Client: The target is a DUF6916 domain-containing protein from Vallitalea guaymasensis: MVDLSTLSKIDFDTHINTTFNLSKEDTLVDLELIETRDCSTSKIESFSLLFKGPVDTLYPQDTYSLDHEKMGELNILIVPVDKNEKGIYYEAIFTRFKK

My starting antibody Fv is: VH: QVQLQQSGAELVKPGASVKLSCKASGYGFTFYTMYWVKQRPGQGLEWIGEIFPYNGNTNFNEKFKSKATLTVDKSSSTAYMQLSSLTSEDSAVYYCTRGSYFDYWGQGTLVTVSA VL: DIQMTQSPASLSVSVGETVTITCRASENIKGYLAWYQQKQGKSPQLLVYAASTLFDGVPSRFSGSGSGTQYSLKINSLQSEDFGSYYCQHNYEGRYTFGGGTKLEIK

Co-folded model of the target and the binder:
């Protein structure tokens, strides 16, 4: 289990267009990381991740175990934010105080 | 295919305003930040600002805060930049580009400010 | 604001040569750096992002490297289609500053 407080936007940037596997109750689903955004201020480090998942299955807002070949196991809160003919889109937001 | 189609060249007088458009297709417009970049003839690139279509939030290069206004129309997947109080220094090609690493660019819009 | 100093400003080289372009940031930008190619009369195109990640479809003769304040773009075995202008750009903490550019010309 990776400590999310040690990760920054750049750690995910190198994995744009790669697959994170969502595991929940024996279900395994591919989420593709398609974009990252910097939302930081002078005092707050903040960034968002956008994932695309299958069009036929909605995963409601929750914390999921996402496994990545390079990053390992991540427990990430994701929120469904959009749906189109290509998939259902989920956002994860990281926010913390800078030192 | 991701495409950013920009509006045509503009010839305008000093002191006027111009509104440039950038129509997006081939991707989910709402969740990719749209960026605007200036290139004067024979010169390098300058970031002007950005708009996040989901909520309309903007962030600007301080040099352009009073020059540029950014808006979007989510229903037409179109981003707009209005340039005000034009001077000869605003004569340039203006690009739209998307995503945190500017992975796709529009073809550019030439703005010529002529007295 | 973070300043980006790119060198050289121009370079005359022959096809087949290896080229290195450098970019120095005035502050640690923690790998938040991209490289773009602009052929004459065309829009810029992304080559490398996150300092060393090659954009999809870009030939493997291009590579990016660096960390902290110092970054490089390397072009191995230069091809005729590689001539044009190259720009570095940081995207650290919601700001975007381009280097001054490098014009790569045929010798």
């Amino acid at each position: 289990m990776v400590d999310l407080s040690t990760l920054s936007k750049i750690d995910f940037d190198t994995h744009i267009n790669t697959t994170f596997n969502l595991s929940k109750e024996d279900t395994l689903v591919d989420l593709e990381l398609i974009e990252t955004r910097d939302c930081s201020t002078s005092k707050i480090e903040s960034f968002s991740l956008l994932f695309k998942g299958p069009v036929d299955t909605l995963y409601p807002q929750d914390t999921y175990s996402l496994d990545h070949e390079k990053m390992g196991e991540l427990n990430i809160l994701i929120v469904p934010v959009d749906k189109n003919e290509k998939g259902i889109y989920y956002e994860a937001i990281f926010t913390r105080f800078k030192k | 295919q991701v495409q950013l189609q920009q509006s045509g060249a503009e010839l305008v007088k000093p002191g006027a305003s111009v509104k440039l458009s950038c129509k997006a297709s081939g991707y989910g417009f709402t969740f990719y930040t749209m960026y605007w970049v200036k290139q004067r003839p024979g010169q390098g690139l300058e970031w002007i600002g950005e708009i996040f279509p989901y909520n309309g939030n903007t962030n600007f290069n301080e040099k352009f805060k009073s020059k540029a206004t950014l808006t979007v129309d989510k229903s037409s997947s179109t981003a707009y930049m209005q340039l005000s109080s034009l001077t000869s220094e605003d004569s340039a090609v203006y690009y739209c580009t998307r995503g945190s690493y500017f992975d796709y660019w529009g073809q550019g819009t030439l703005v010529t400010v002529s007295a | 604001d973070i300043q980006m100093t790119q060198s050289p400003a121009s370079l005359s080289v022959s096809v087949g040569e290896t080229v290195t372009i450098t970019c120095r940031a005035s502050e640690n930008i923690k790998g938040y750096l991209a490289w773009y190619q602009q052929k004459q009369g065309k829009s810029p195109q992304l080559l490398v992002y996150a300092a060393s990640t090659l954009f999809d479809g870009v030939p493997s003769r291009f590579s990016g490297s660096g960390s902290g304040t110092q970054y490089s773009l390397k072009i191995n075995s230069l091809q005729s289609e590689d001539f044009g202008s190259y720009y570095c750009q940081h995207n650290y903490e919601g700001r975007y500053t381009f280097g001054g550019g490098t014009k790569l010309e045929i010798k």

Where is the site?

Consultant: It spans helical residues Lys9, Ile10, Asp13 and Thr14, loop residue Ile16, and a strand surface including Ile34 to Asp38, Leu50, Val81, Asp82, Asn84 and Tyr89. Antibody residues are marked HC (heavy chain) or LC (light chain), numbered sequentially along each chain; unmarked residues are the target's. All structures and outcomes here are computed predictions about the interface, not measurements.

Client: What does the first trial, HC Ser100Leu with LC Tyr32Phe, do?

Consultant: It ranks far worse than the start, with no reliable placement on the target. Originally, HC Ser100 in CDR-H3 hydrogen-bonds to Glu35, and LC Tyr32 in CDR-L1 to the Ile10 backbone. Both substitutions remove a hydroxyl, so either could be responsible.

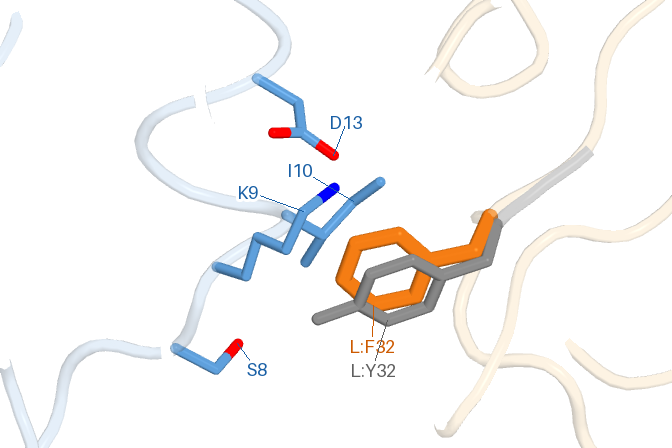
LC Tyr32Phe overlaid on the earlier pose near Ser8, Lys9, Ile10 and Asp13, with the old side chain gray, the new orange and target residues blue. In every panel, a dashed line is a polar contact in that particular model; the discussion ignores those that don't recur across predictions.

Client: And HC Tyr32Phe, in CDR-H1?

Consultant: The modelled interaction gets stronger, making this the current lead. The ring gives up a hydrogen bond to the Ile34 backbone but rests against both Ile34 and Glu35, while LC Glu93 loses its backbone bond to Asp38. Nonpolar packing seems to matter more here than the hydroxyl.

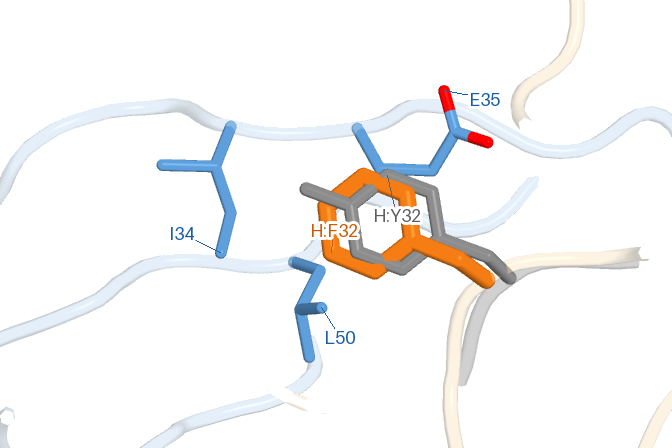
HC Tyr32Phe with target Ile34, Glu35 and Leu50.

Client: What about HC Gly28Ser in the same loop?

Consultant: It ranks better and is carried forward. Glycine only grazes Asn84 and Tyr89, whereas serine hydrogen-bonds to Asp82 and lies against Tyr89, plausibly anchoring the loop. Elsewhere, HC Phe32 reaches Leu50, and HC Tyr101 and LC Tyr49 engage Ile16.

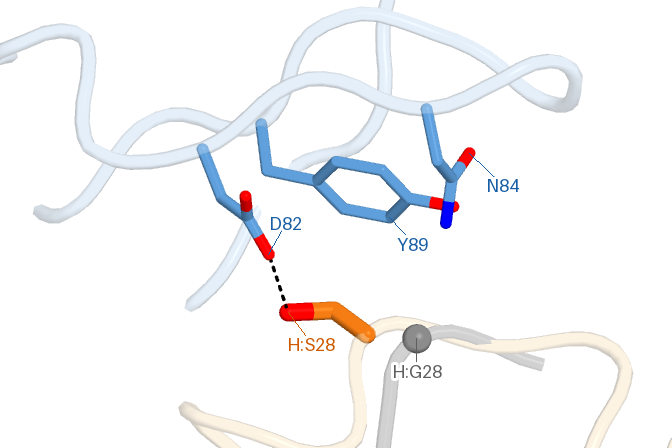
HC Gly28Ser with target Asp82, Asn84 and Tyr89.

Client: Suppose LC Lys30Glu and LC Thr53Asn go in together?

Consultant: The pair is predicted to be very damaging, leaving no dependable pose. LC Lys30 in CDR-L1 and LC Thr53 in CDR-L2 only brush Ile10 and Thr14, respectively. Reversing a charge near a helix carrying Asp13 might cause repulsion, but this trial cannot separate the substitutions.

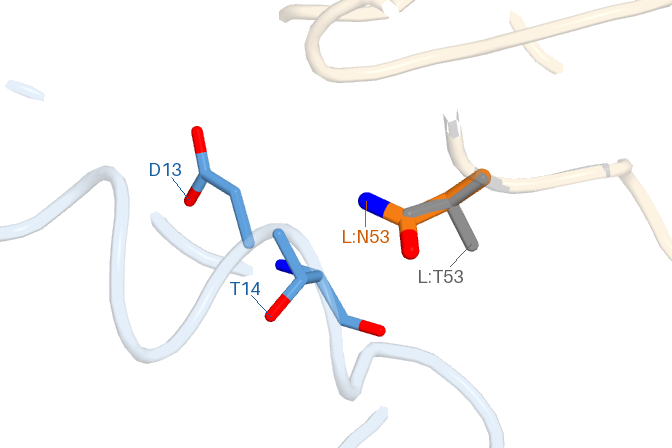
LC Thr53Asn overlaid on the earlier pose, with target Asp13 and Thr14.

Client: How does LC Gly94Asn fare in CDR-L3?

Consultant: It is predicted to strengthen binding and joins the current lead. Glycine bonds to Asp38 through its backbone alone. Asparagine packs against that residue and hydrogen-bonds to its backbone, so the amide probably offers a fuller fit.

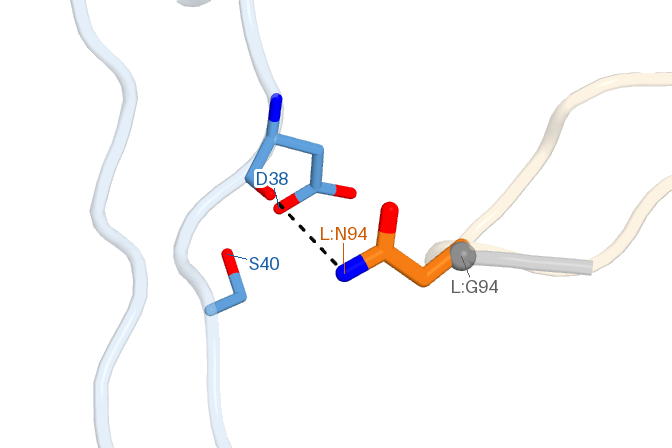
LC Gly94Asn with target Asp38 and Ser40.

Client: And HC Tyr27Ser, in CDR-H1?

Consultant: That ranks worse. Tyrosine lightly touches Asn84; serine skims Lys86 instead. New contacts appear, including hydrogen bonds to Lys86 and Thr36, but one to Glu35 and two contacts with Ile16 disappear. The ring may help hold the loop in shape.

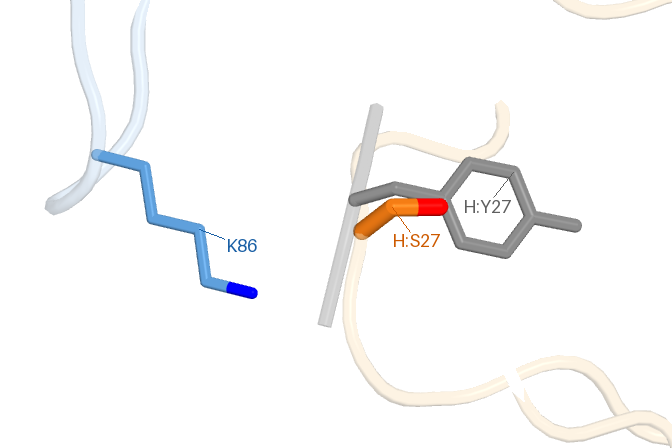
HC Tyr27Ser with target Lys86.

Client: What happens with HC Phe52Ser in CDR-H2?

Consultant: The modelled interaction gets much weaker. Phenylalanine lies against Arg37, a pairing that can offer cation–π attraction, while serine makes no lasting contact. CDR-H1 also rearranges, losing the bond from HC Ser28 to Asp82.

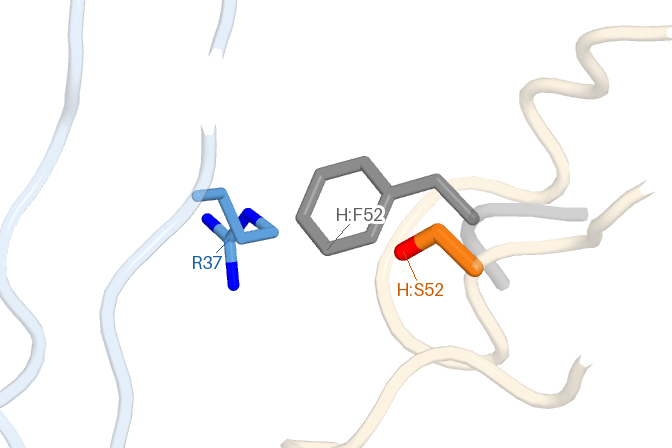
HC Phe52Ser with target Arg37.

Client: What about LC Gly31Trp in CDR-L1?

Consultant: It ranks far worse, and no convincing pose emerges. Glycine sits just within reach of Ile10, so the bulky indole may have no room beside the helix.

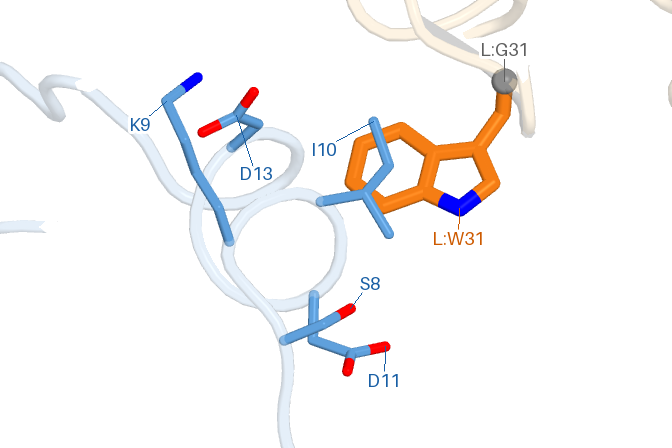
LC Gly31Trp overlaid on the earlier pose, with target Ser8 to Asp11 and Asp13.

Client: And the framework substitution LC Tyr49Trp?

Consultant: It is predicted to weaken binding. Both rings pack against Ile16, but the hydrogen bond moves from the Ile16 backbone to that of Asp13, and LC Asn94 changes how it bonds to Asp38. The larger ring may fit less comfortably.

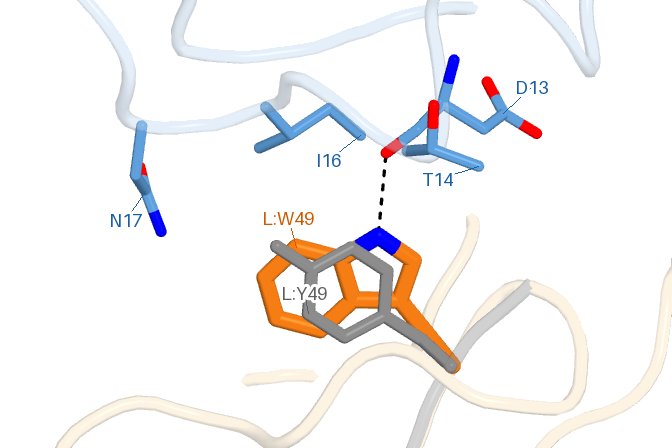
LC Tyr49Trp with target Asp13, Thr14, Ile16 and Asn17.

Client: How about LC Tyr32Met with LC Asp56Tyr?

Consultant: Together they rank worse, and the antibody adopts a different pose. LC Tyr32 packs against Lys9 and Ile10 and bonds to the latter's backbone; methionine meets Thr63 instead. In CDR-L2, LC position 56 loses its faint contact with Asn17. Losing the tyrosine's hold on the helix is a plausible cause, though not isolated.

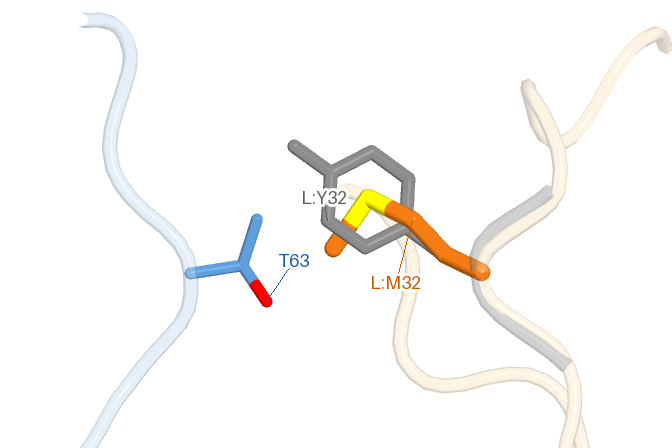
LC Tyr32Met with target Thr63, the old binder overlaid on the new pose.

Client: What does HC Phe52Met do?

Consultant: The modelled interaction gets weaker, though less so than with serine. Methionine still touches Arg37, which suggests that bulk helps but a flat aromatic face suits arginine better.

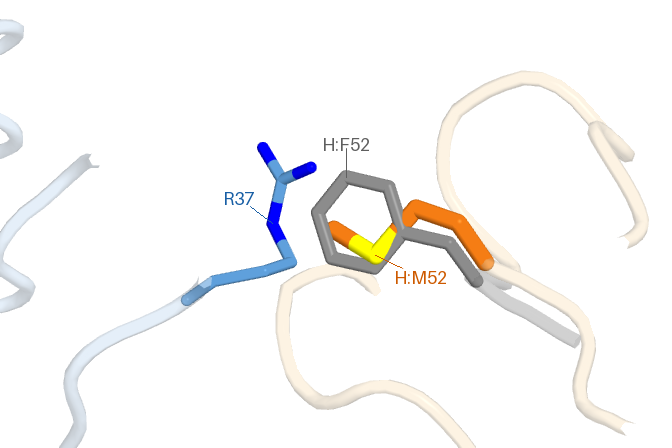
HC Phe52Met with target Arg37.

Client: And HC Thr33Gly with LC Gly31Asn?

Consultant: They are predicted to be tolerated, ranking about level, so the current lead stays. HC position 33 in CDR-H1 remains marginal to Arg37, LC Asn31 packs against Ile10 more than glycine does, and HC Glu50 gains a salt bridge with Arg37. Added flexibility from the new glycine may offset these gains.

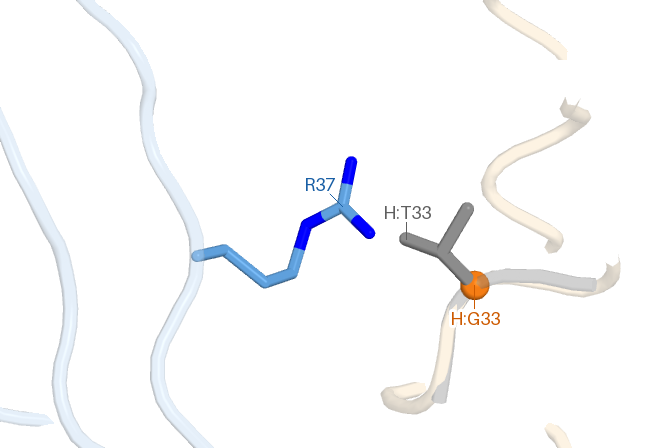
HC Thr33Gly with target Arg37.

Client: What of LC Gly31Asp with LC Asn94Gly?

Consultant: That combination is predicted to be highly damaging, with no trustworthy pose. It removes the amide contacting Asp38 and puts a carboxylate near the helix's aspartates. Earlier leads dock with LC Gly94, so LC Asp31 is the likelier cause, by inference only.

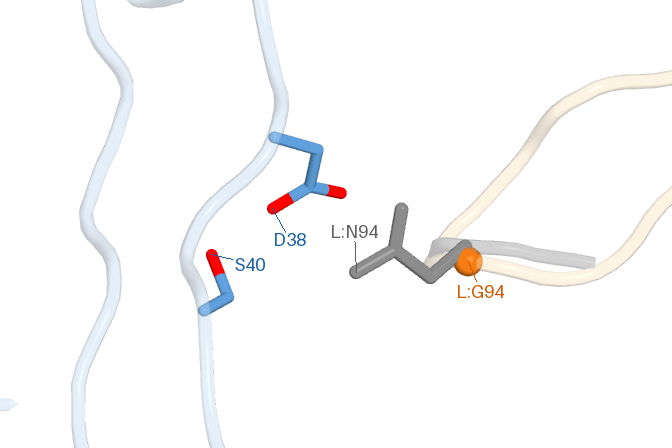
LC Asn94Gly overlaid on the earlier pose, with target Asp38 and Ser40.

Client: And HC Thr30Asn in CDR-H1?

Consultant: It ranks about the same and is not kept. Threonine scarcely reaches Asp82 and asparagine has no stable partner, so this position seems peripheral.

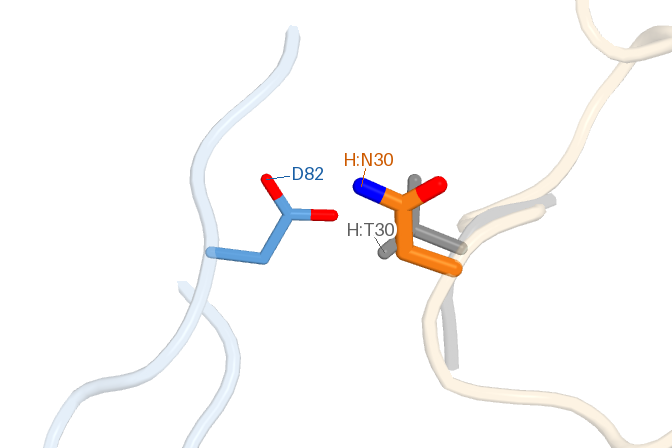
HC Thr30Asn with target Asp82.

Client: How does HC Tyr101Asp fare in CDR-H3?

Consultant: It is predicted to weaken binding greatly, and the pose becomes uncertain. Tyrosine hydrogen-bonds to Asp13 and packs against Asp13 and Ile16. Aspartate lacks the ring and would probably repel Asp13.

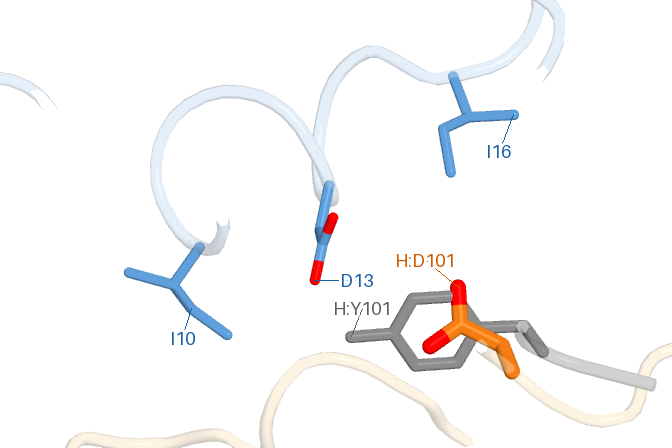
HC Tyr101Asp with target Ile10, Asp13 and Ile16.

Client: What about LC Tyr49Phe with LC Thr53Asn?

Consultant: The pair is predicted to be advantageous and becomes the current lead. Phenylalanine keeps the Ile16 packing without the backbone hydrogen bond, and asparagine settles against Thr14, which threonine only brushes. Neither can take sole credit, but the result points to LC Lys30Glu as the likelier problem in the earlier pairing.

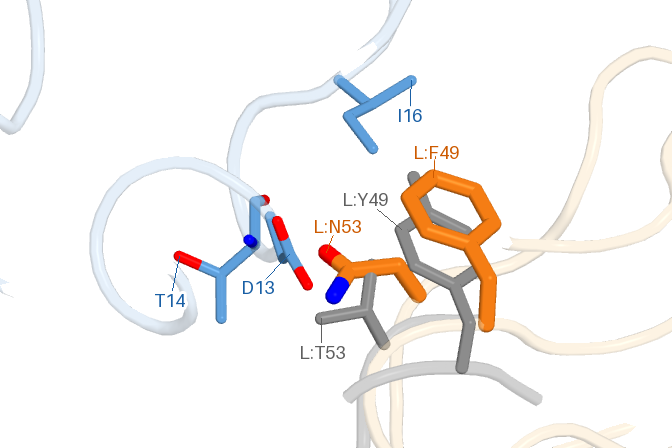
LC Tyr49Phe and LC Thr53Asn with target Asp13, Thr14 and Ile16.

Client: And HC Tyr27Leu?

Consultant: It ranks worse. In the current lead, HC Tyr27 makes a backbone hydrogen bond to Asn84; leucine loses it and only skims Ile34, Asn84 and Tyr89. As with serine, the missing ring may leave the loop less well positioned.

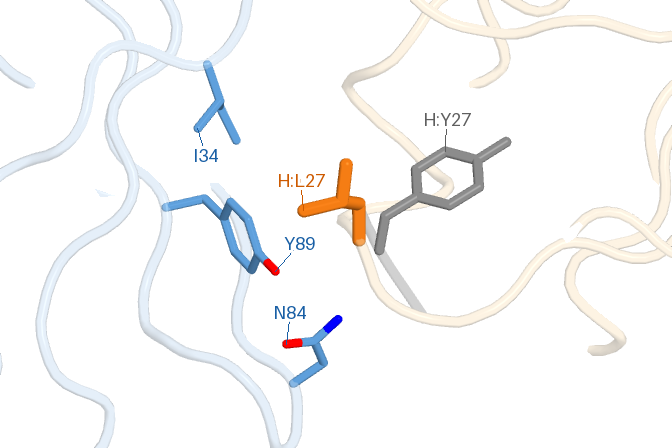
HC Tyr27Leu with target Ile34, Asn84 and Tyr89.

Client: Which design is best overall?

Consultant: The one carrying HC Gly28Ser, HC Tyr32Phe, LC Tyr49Phe, LC Thr53Asn and LC Gly94Asn. It ranks far better than the start, with a confidently predicted interface.

Its sequence is: VH: QVQLQQSGAELVKPGASVKLSCKASGYSFTFFTMYWVKQRPGQGLEWIGEIFPYNGNTNFNEKFKSKATLTVDKSSSTAYMQLSSLTSEDSAVYYCTRGSYFDYWGQGTLVTVSA VL: DIQMTQSPASLSVSVGETVTITCRASENIKGYLAWYQQKQGKSPQLLVFAASNLFDGVPSRFSGSGSGTQYSLKINSLQSEDFGSYYCQHNYENRYTFGGGTKLEIK

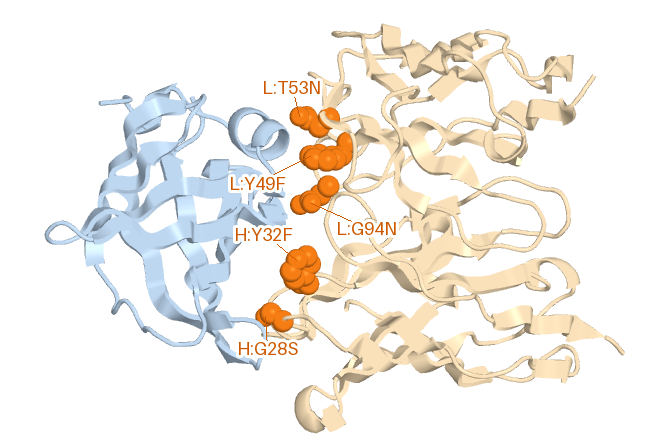
The final complex, target pale blue and binder pale orange, with side chains that differ from the start as orange spheres.

Client: So what does this target want from a binder?

Consultant: The predictions favor aromatic packing supported by neutral hydrogen-bonding groups. On the strands, that means HC Phe31 and HC Phe32 over the hydrophobic patch around Leu50, HC Phe52 against Arg37, and HC Tyr27 beside Asn84. Small polar side chains suit the acidic residues: HC Ser28 at Asp82, HC Ser100 at Glu35 and LC Asn94 at Asp38.

Along the helix and adjoining loop, they favor LC Tyr32 at Lys9 and Ile10, HC Tyr101 at Asp13, and the pairing of LC Phe49 at Ile16 with LC Asn53 at Thr14. They argue against removing the rings at HC positions 27, 52 and 101, against tryptophan at LC positions 31 and 49, and, more tentatively, against new negative charge facing the helix.